The target is a flavodoxin from Desulfovibrio, a member of a family of flavin-binding electron carriers. Its sequence: MKSTFRPTRRFFLKQATTGALALGLFPLMGCAPAWGAAAKTPAAPGATGAAPGGKPLVVYFSRSGNTRRLAELIHKRVGGDILEITPVTPDPADSQATVDQAKREQADTARPAVNTKIADPGQYSVIFLGYPNWWSSMPMPVWTFVEQNGLDGKTIAPFCTHGGGGMGHSESDLKKLLPHARVLKGLAVRGTSAGGAEKTVEKWLEGLGNALIETTTGNPAIYPDGAY

The site combined the face of a helix with neighbouring strands and loops, offering tryptophans for packing, glycines with exposed backbone, and charged side chains. The binder was a helical minibinder of 86 residues, which began as: EESPVEEFLKMGFNVLSKGYDPKEIIEYVRGALNMFGEEKDIEKLAKKIGFDIDKNLSDPKKILKFLKKLKKEYKKYYKKYKKKKK

Backbone model:
Amino acid sequence: MKSTFRPTRRFFLKQATTGALALGLFPLMGCAPAWGAAAKTPAAPGATGAAPGGKPLVVYFSRSGNTRRLAELIHKRVGGDILEITPVTPDPADSQATVDQAKREQADTARPAVNTKIADPGQYSVIFLGYPNWWSSMPMPVWTFVEQNGLDGKTIAPFCTHGGGGMGHSESDLKKLLPHARVLKGLAVRGTSAGGAEKTVEKWLEGLGNALIETTTGNPAIYPDGAY
Amino acid sequence: EESPVEEFLKMGFNVLSKGYDPKEIIEYVRGALNMFGEEKDIEKLAKKIGFDIDKNLSDPKKILKFLKKLKKEYKKYYKKYKKKKK
Repeated sequence: MKSTFRPTRRFFLKQATTGALALGLFPLMGCAPAWGAAAKTPAAPGATGAAPGGKPLVVYFSRSGNTRRLAELIHKRVGGDILEITPVTPDPADSQATVDQAKREQADTARPAVNTKIADPGQYSVIFLGYPNWWSSMPMPVWTFVEQNGLDGKTIAPFCTHGGGGMGHSESDLKKLLPHARVLKGLAVRGTSAGGAEKTVEKWLEGLGNALIETTTGNPAIYPDGAY
Repeated sequence: EESPVEEFLKMGFNVLSKGYDPKEIIEYVRGALNMFGEEKDIEKLAKKIGFDIDKNLSDPKKILKFLKKLKKEYKKYYKKYKKKKK
């Protein structure tokens, strides 16, 4: 048994994590695809919202590409995986039809089906969740994704592109959907500025603490502060 | 095929034609501006007609003035659009 101390993993161990709540997702999959959330083993005890030793995930919904550009800037800084939320039924090409459909979906509390699934949520220490501001919150396909993928109990760092409304009430909606998640302070960027938001992203990540920048590995965990 | 500006102008005209009460109109325009204000051409249009999205989106009186100006801009585009769409 040989151990190699990795200073970056010491930071995640101090954060302590609550494991995935995958078991809680199965009863809530009313409009979920047949694939459902993958079953997960319970996470290590004592966690406070992030899995120990996991990597970041950047996951986002984008219609116009602005949220995608912001997600790519974040992913360049934090590493880990990047994943796009895609609805099974594409958004209408007509802009007014999209606006009206988004409003109806919100009013109806719809859960439009999405193609996107996290195969193993337990591998992620923090989820950067990105979306445009639609009707003062997240597009309803993002609600579907959030409910289907075992995110309760995780650390969530939301980011949003908008046309002037900021985050709206999306952060409070996330807290209601994920009552055991740690929802961090979000980043709101004007969509027209998303491609040039590098310094804004840096400041945001610094404000969230260096834990979000620390790398993770697929190797067994190492106790850097212990004797060995 | 309509440009994002043409679609947004059409939307402004349609909202005013539907007979919603003023509160409903203001909420609809605020929501639509958040969805469309991500487009550079729409940001430019708003500035052209005197609406600063960053400063005015929370002001109902400014939103109503914006919508009336948007309707006037659509009238110009509708004449052009009709001729081109043939």

All structures and binding outcomes here were computed by a prediction model, and none was measured experimentally.

At the start, binder helix 1 lay against target S95 and Q96, while Y28 and M35 of helix 2 rested on target V99 and W135. The following loop reached target N66, and binder E43 and D54 formed salt bridges with target R190.

Trial 1 paired A32P in helix 2 with E38D in the following loop, and the variant was predicted to bind worse. A32 had grazed target V99 and W135, while E38 had hydrogen-bonded to target N66. The variant could not be placed reliably, so its contacts were unknown. Proline may have disrupted the helix, or aspartate may have lacked reach.

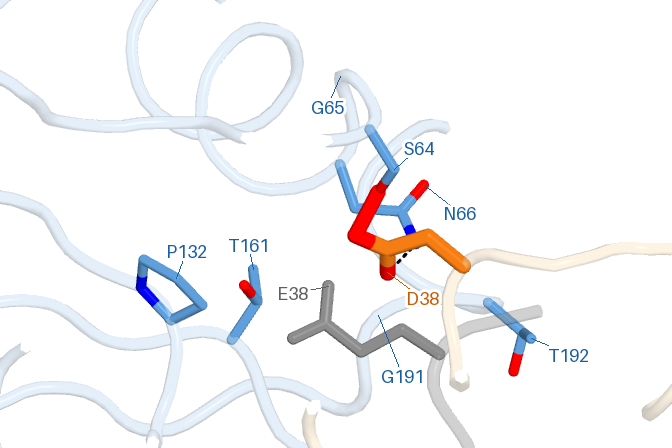
E38D near target N66, T161 and G191, with the old side chain gray, the new one orange and target residues blue. Here and below, any dashes link polar atoms that lie close in one sampled model; some don't hold up in repeat predictions, and the text doesn't count them.

Trial 2 made K40D and E43D in helix 3, leaving predicted affinity about the same. D40 lay against target T192 as the lysine had. D43 kept the salt bridge to target R190 but lacked the glutamate's hydrogen bond to T192. The starting design remained the running best.

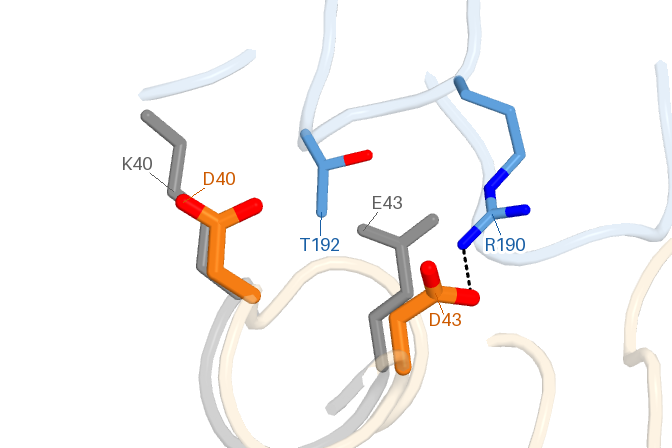
K40D and E43D beside target R190 and T192.

Trial 3, G37N in the loop after helix 2, underperformed in silico. The glycine backbone had hydrogen-bonded to target R190, and the variant gave no dependable pose. Glycine can adopt backbone angles that strain other residues, and this loop may have needed that freedom.

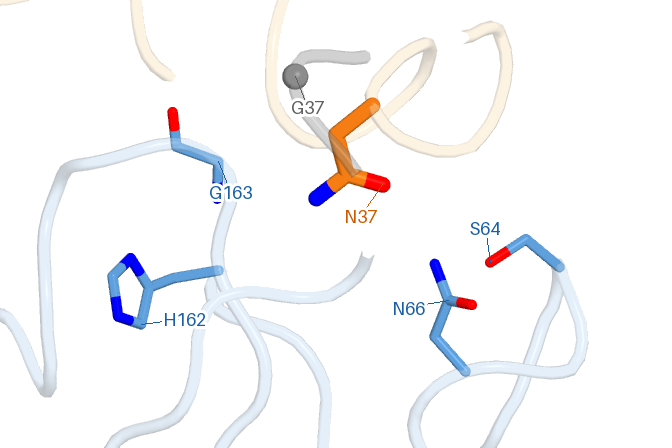
G37N with target S64, N66, H162 and G163.

Trial 4 put R30M and G31T into helix 2, and predicted affinity was far higher. R30 had made no lasting contact, whereas M30 settled on target G163 and G164. G31 had only brushed target W135, whereas T31 hydrogen-bonded to its backbone and fitted against V99 and W134. Methionine plausibly suited the flat glycine surface, and threonine supplied both a methyl group and a hydroxyl. The pose also shifted, and neither replacement could be credited alone. Both entered the running best.

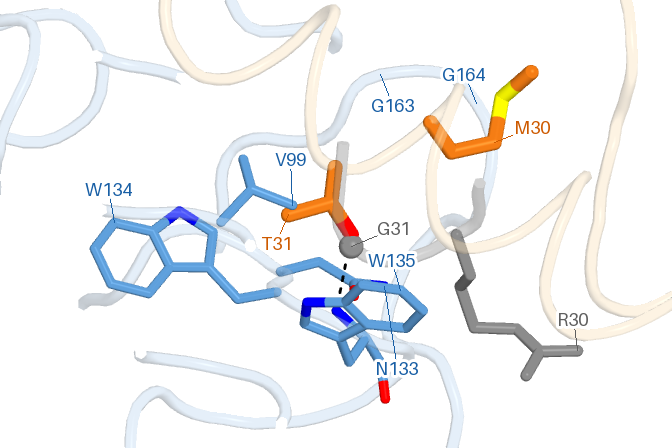
R30M and G31T among target V99, W134, W135, G163 and G164.

In trial 5, M11K in helix 1 was predicted to bind far more weakly. The methionine had covered target S95, Q96 and V99, but the lysine found no stable partner. The binder moved, and its E7 and N14 lost their hydrogen bonds to target S95 and Q96. A charge was probably hard to accommodate against this uncharged patch.

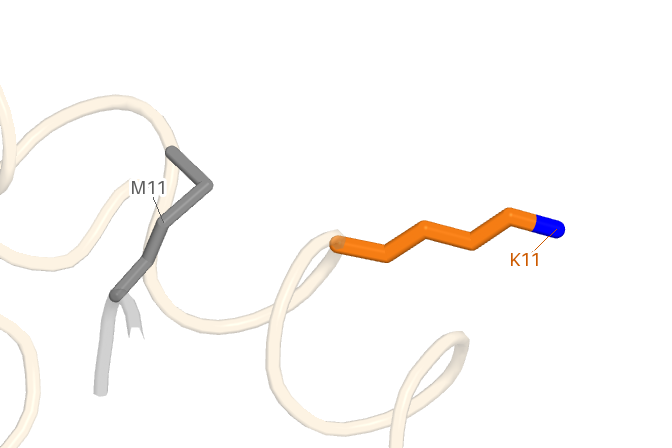
M11K, with no target residue near enough to be drawn.

Trial 6 combined K40Q and E43D in helix 3 and outperformed the running best in silico, taking its place. Neither K40 nor Q40 held a target contact. E43 had by now merely leaned on target T192, whereas D43 hydrogen-bonded to it and formed a salt bridge with R190. Regaining that bridge may explain the contrast with trial 2, where it already existed, although position 40 differed too. The pose shifted and binder M11 lost its packing, so lost packing alone probably did not explain trial 5.

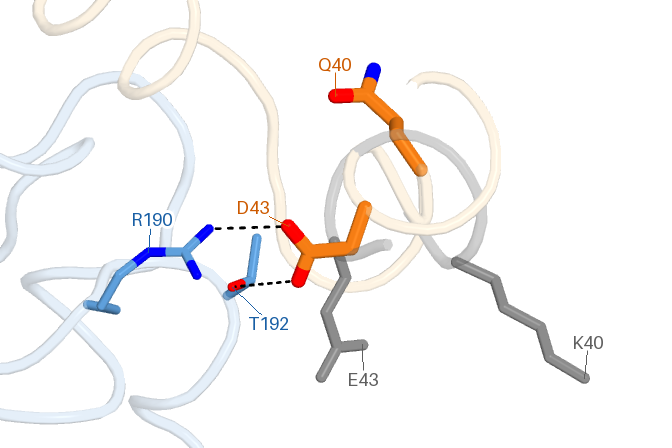
K40Q and E43D beside target R190 and T192.

Trial 7 introduced F36V in the loop after helix 2, and the design was predicted to bind more tightly. Both residues made the same backbone hydrogen bond to target N66, so their own contacts did not explain the gain. The smaller side chain may have let the binder reseat, since the pose changed and binder M11 returned to target S95 and Q96. V36 was carried forward.

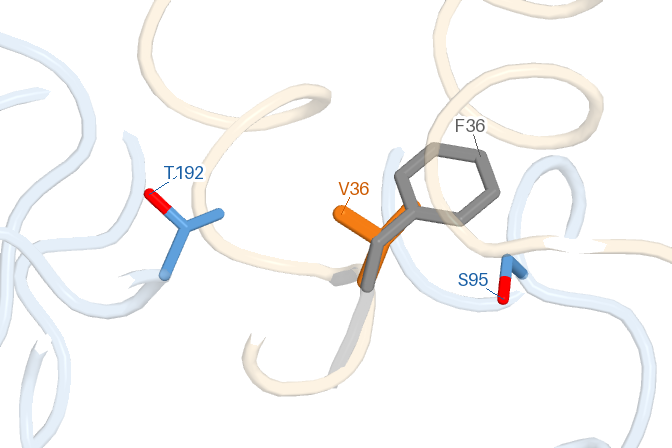
F36V with target S95 and T192.

With N34L in helix 2, trial 8 had lower predicted affinity. The asparagine had hydrogen-bonded to the backbone of target N133, T161 and H162. Leucine lay against target P132, T161 and H162, but its hydrocarbon side chain could not supply those bonds, probably leaving polar backbone groups unsatisfied.

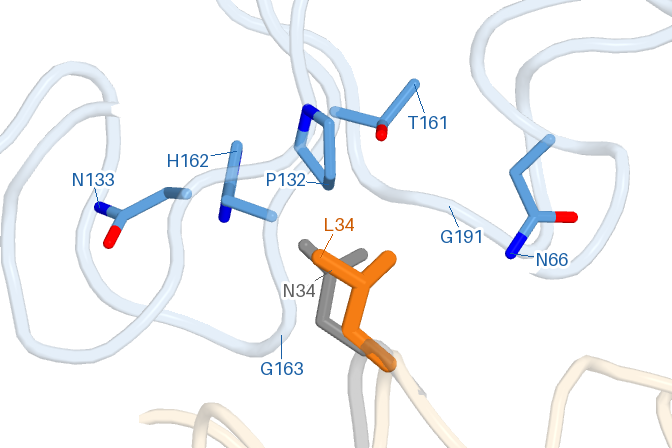
N34L among target P132, N133, T161 and H162.

Trial 9 tested L57E in helix 4, which was predicted to bind worse. Leucine had only skimmed target G163, and glutamate made no persistent contact. Binder D43 and I53 both lost their hold on target R190, suggesting that the added charge disturbed the arrangement around that arginine.

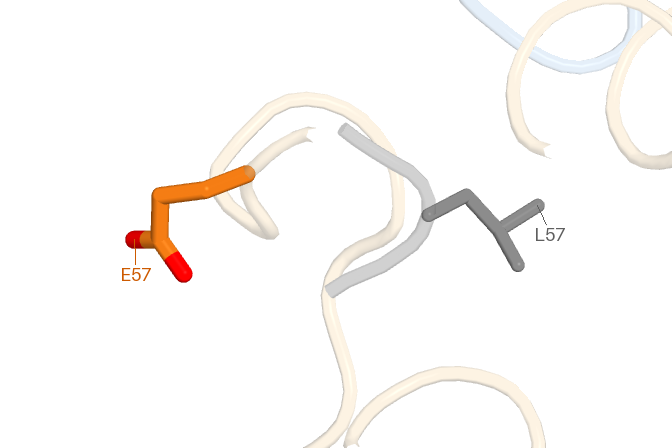
L57E, with no target residue within drawing range.

Trial 10 joined D54G in helix 4 with Y81Q in helix 5, and predicted affinity fell sharply. Glycine removed the salt bridge from D54 to target R190, while position 81 had no regular target contact before or after. The lost bridge and a looser helix were plausible causes, though an effect of Y81Q on the fold could not be excluded.

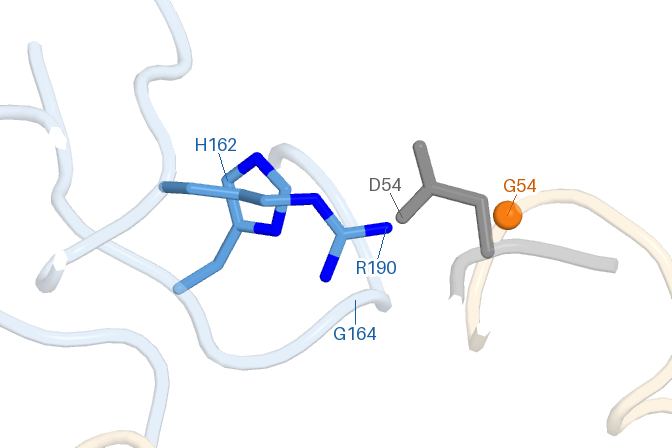
D54G near target H162, G164 and R190.

In trial 11, E39R in the loop before helix 3 underperformed in silico. E39 had shared a backbone-to-backbone hydrogen bond with target T192. Arginine only rested against T192 and brought its positive charge near target R190, so repulsion may have displaced the loop.

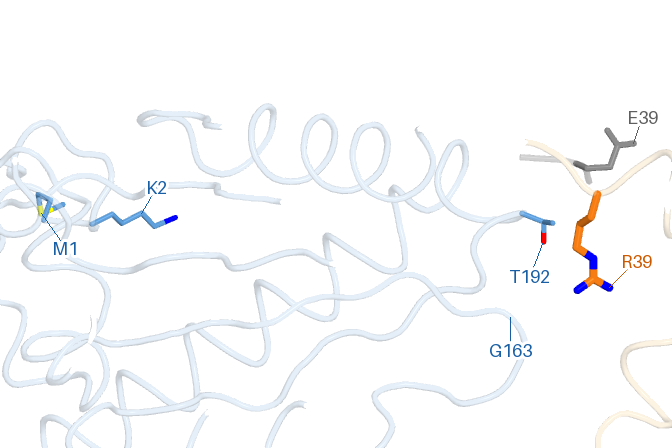
E39R with target M1, K2, G163 and T192.

Trial 12 made N14Q in helix 1 and A32V in helix 2, and the pair was predicted to bind far worse. The longer Q14 touched target Q96 without the hydrogen bond N14 had made. V32, like alanine, scarcely reached target V99, while binder E7 and M11 lost their packing on the target helix. Either replacement could have unseated helix 1.

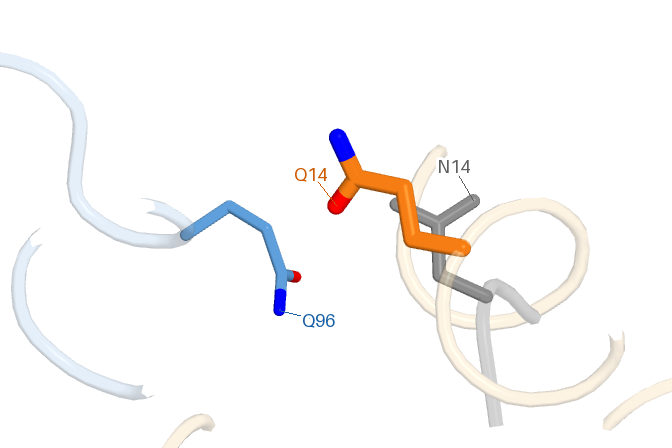
N14Q beside target Q96.

Trial 13, D54L in helix 4, lowered predicted affinity. Leucine traded the salt bridge with target R190 for contact with target G164. Since this replacement came alone, it gave firmer support than trial 10 to the inference that the negative charge mattered.

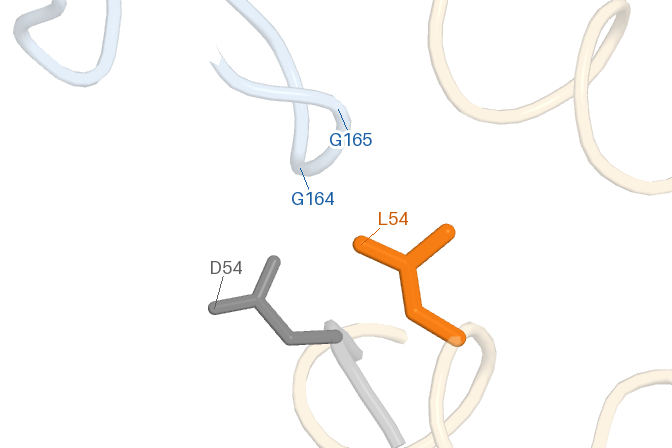
D54L near target G164 and G165.

Trial 14 placed A32M in helix 2 and underperformed in silico by a wide margin. Where alanine had hardly met target V99, methionine pressed against both S95 and V99. However, binder E7 lost its packing on target S95, and M11 its packing on S95 and Q96. The same losses had accompanied valine in trial 12, suggesting that extra bulk here crowded out helix 1.

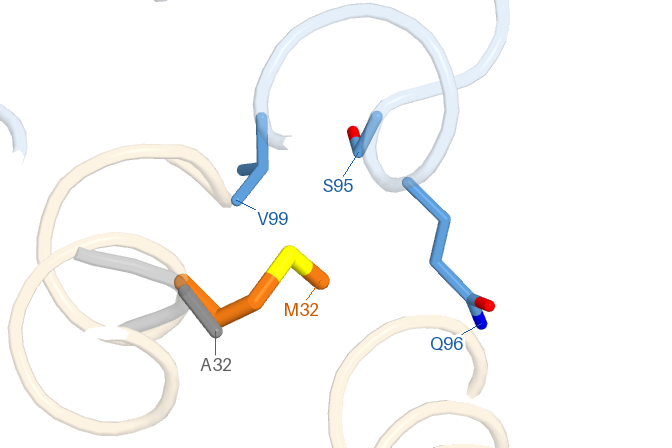
A32M with target S95, Q96 and V99.

Trial 15 reversed a loop charge with E38K, and the variant was predicted to bind more weakly. E38 had formed a salt bridge with target R69 and hydrogen bonds with target N66 and the G195 backbone. Lysine made only glancing contact with target S64, N66 and R69, as might be expected of a positive group beside an arginine.

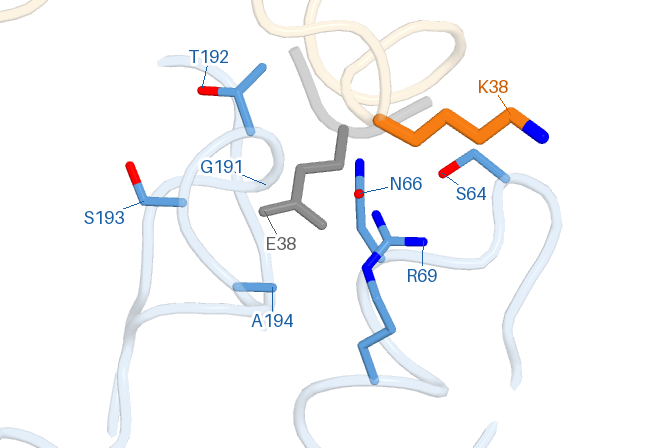
E38K among target S64, N66, R69, T192 and S193.

The overall best was the design from trial 7, which carried R30M, G31T, F36V, K40Q and E43D. It was predicted to bind far better than the starting design, and its interface was modelled with confidence. Its sequence: EESPVEEFLKMGFNVLSKGYDPKEIIEYVMTALNMVGEEQDIDKLAKKIGFDIDKNLSDPKKILKFLKKLKKEYKKYYKKYKKKKK

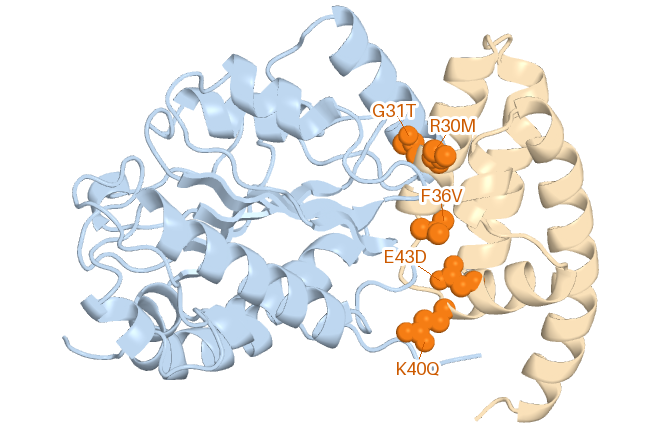
The final complex, with the target pale blue, the binder pale orange and side chains that differ from the start as orange spheres.

The predictions favored an interface centred on binder helix 2. Y28, T31 and M35 supplied packing around target V99, W134 and W135, M30 covered the target's glycine loop, and the polar groups of T31 and N34 paired with target backbone. On helix 1, they favored nonpolar M11 and the short amide of N14 against target Q96. They also favored acidic side chains facing the target's arginines, with E38 at R69 and both D43 and D54 at R190. Compact residues were preferred at binder positions 32, 36 and 37, as alanine, valine and glycine respectively.

The predictions argued against positive charge at binder positions 11, 38 and 39, an acid at 57, leucine in place of polar N34 or D54, and added bulk at 32 or 37. On this target, new packing did not appear to compensate for lost polar bonds or a displaced helix 1.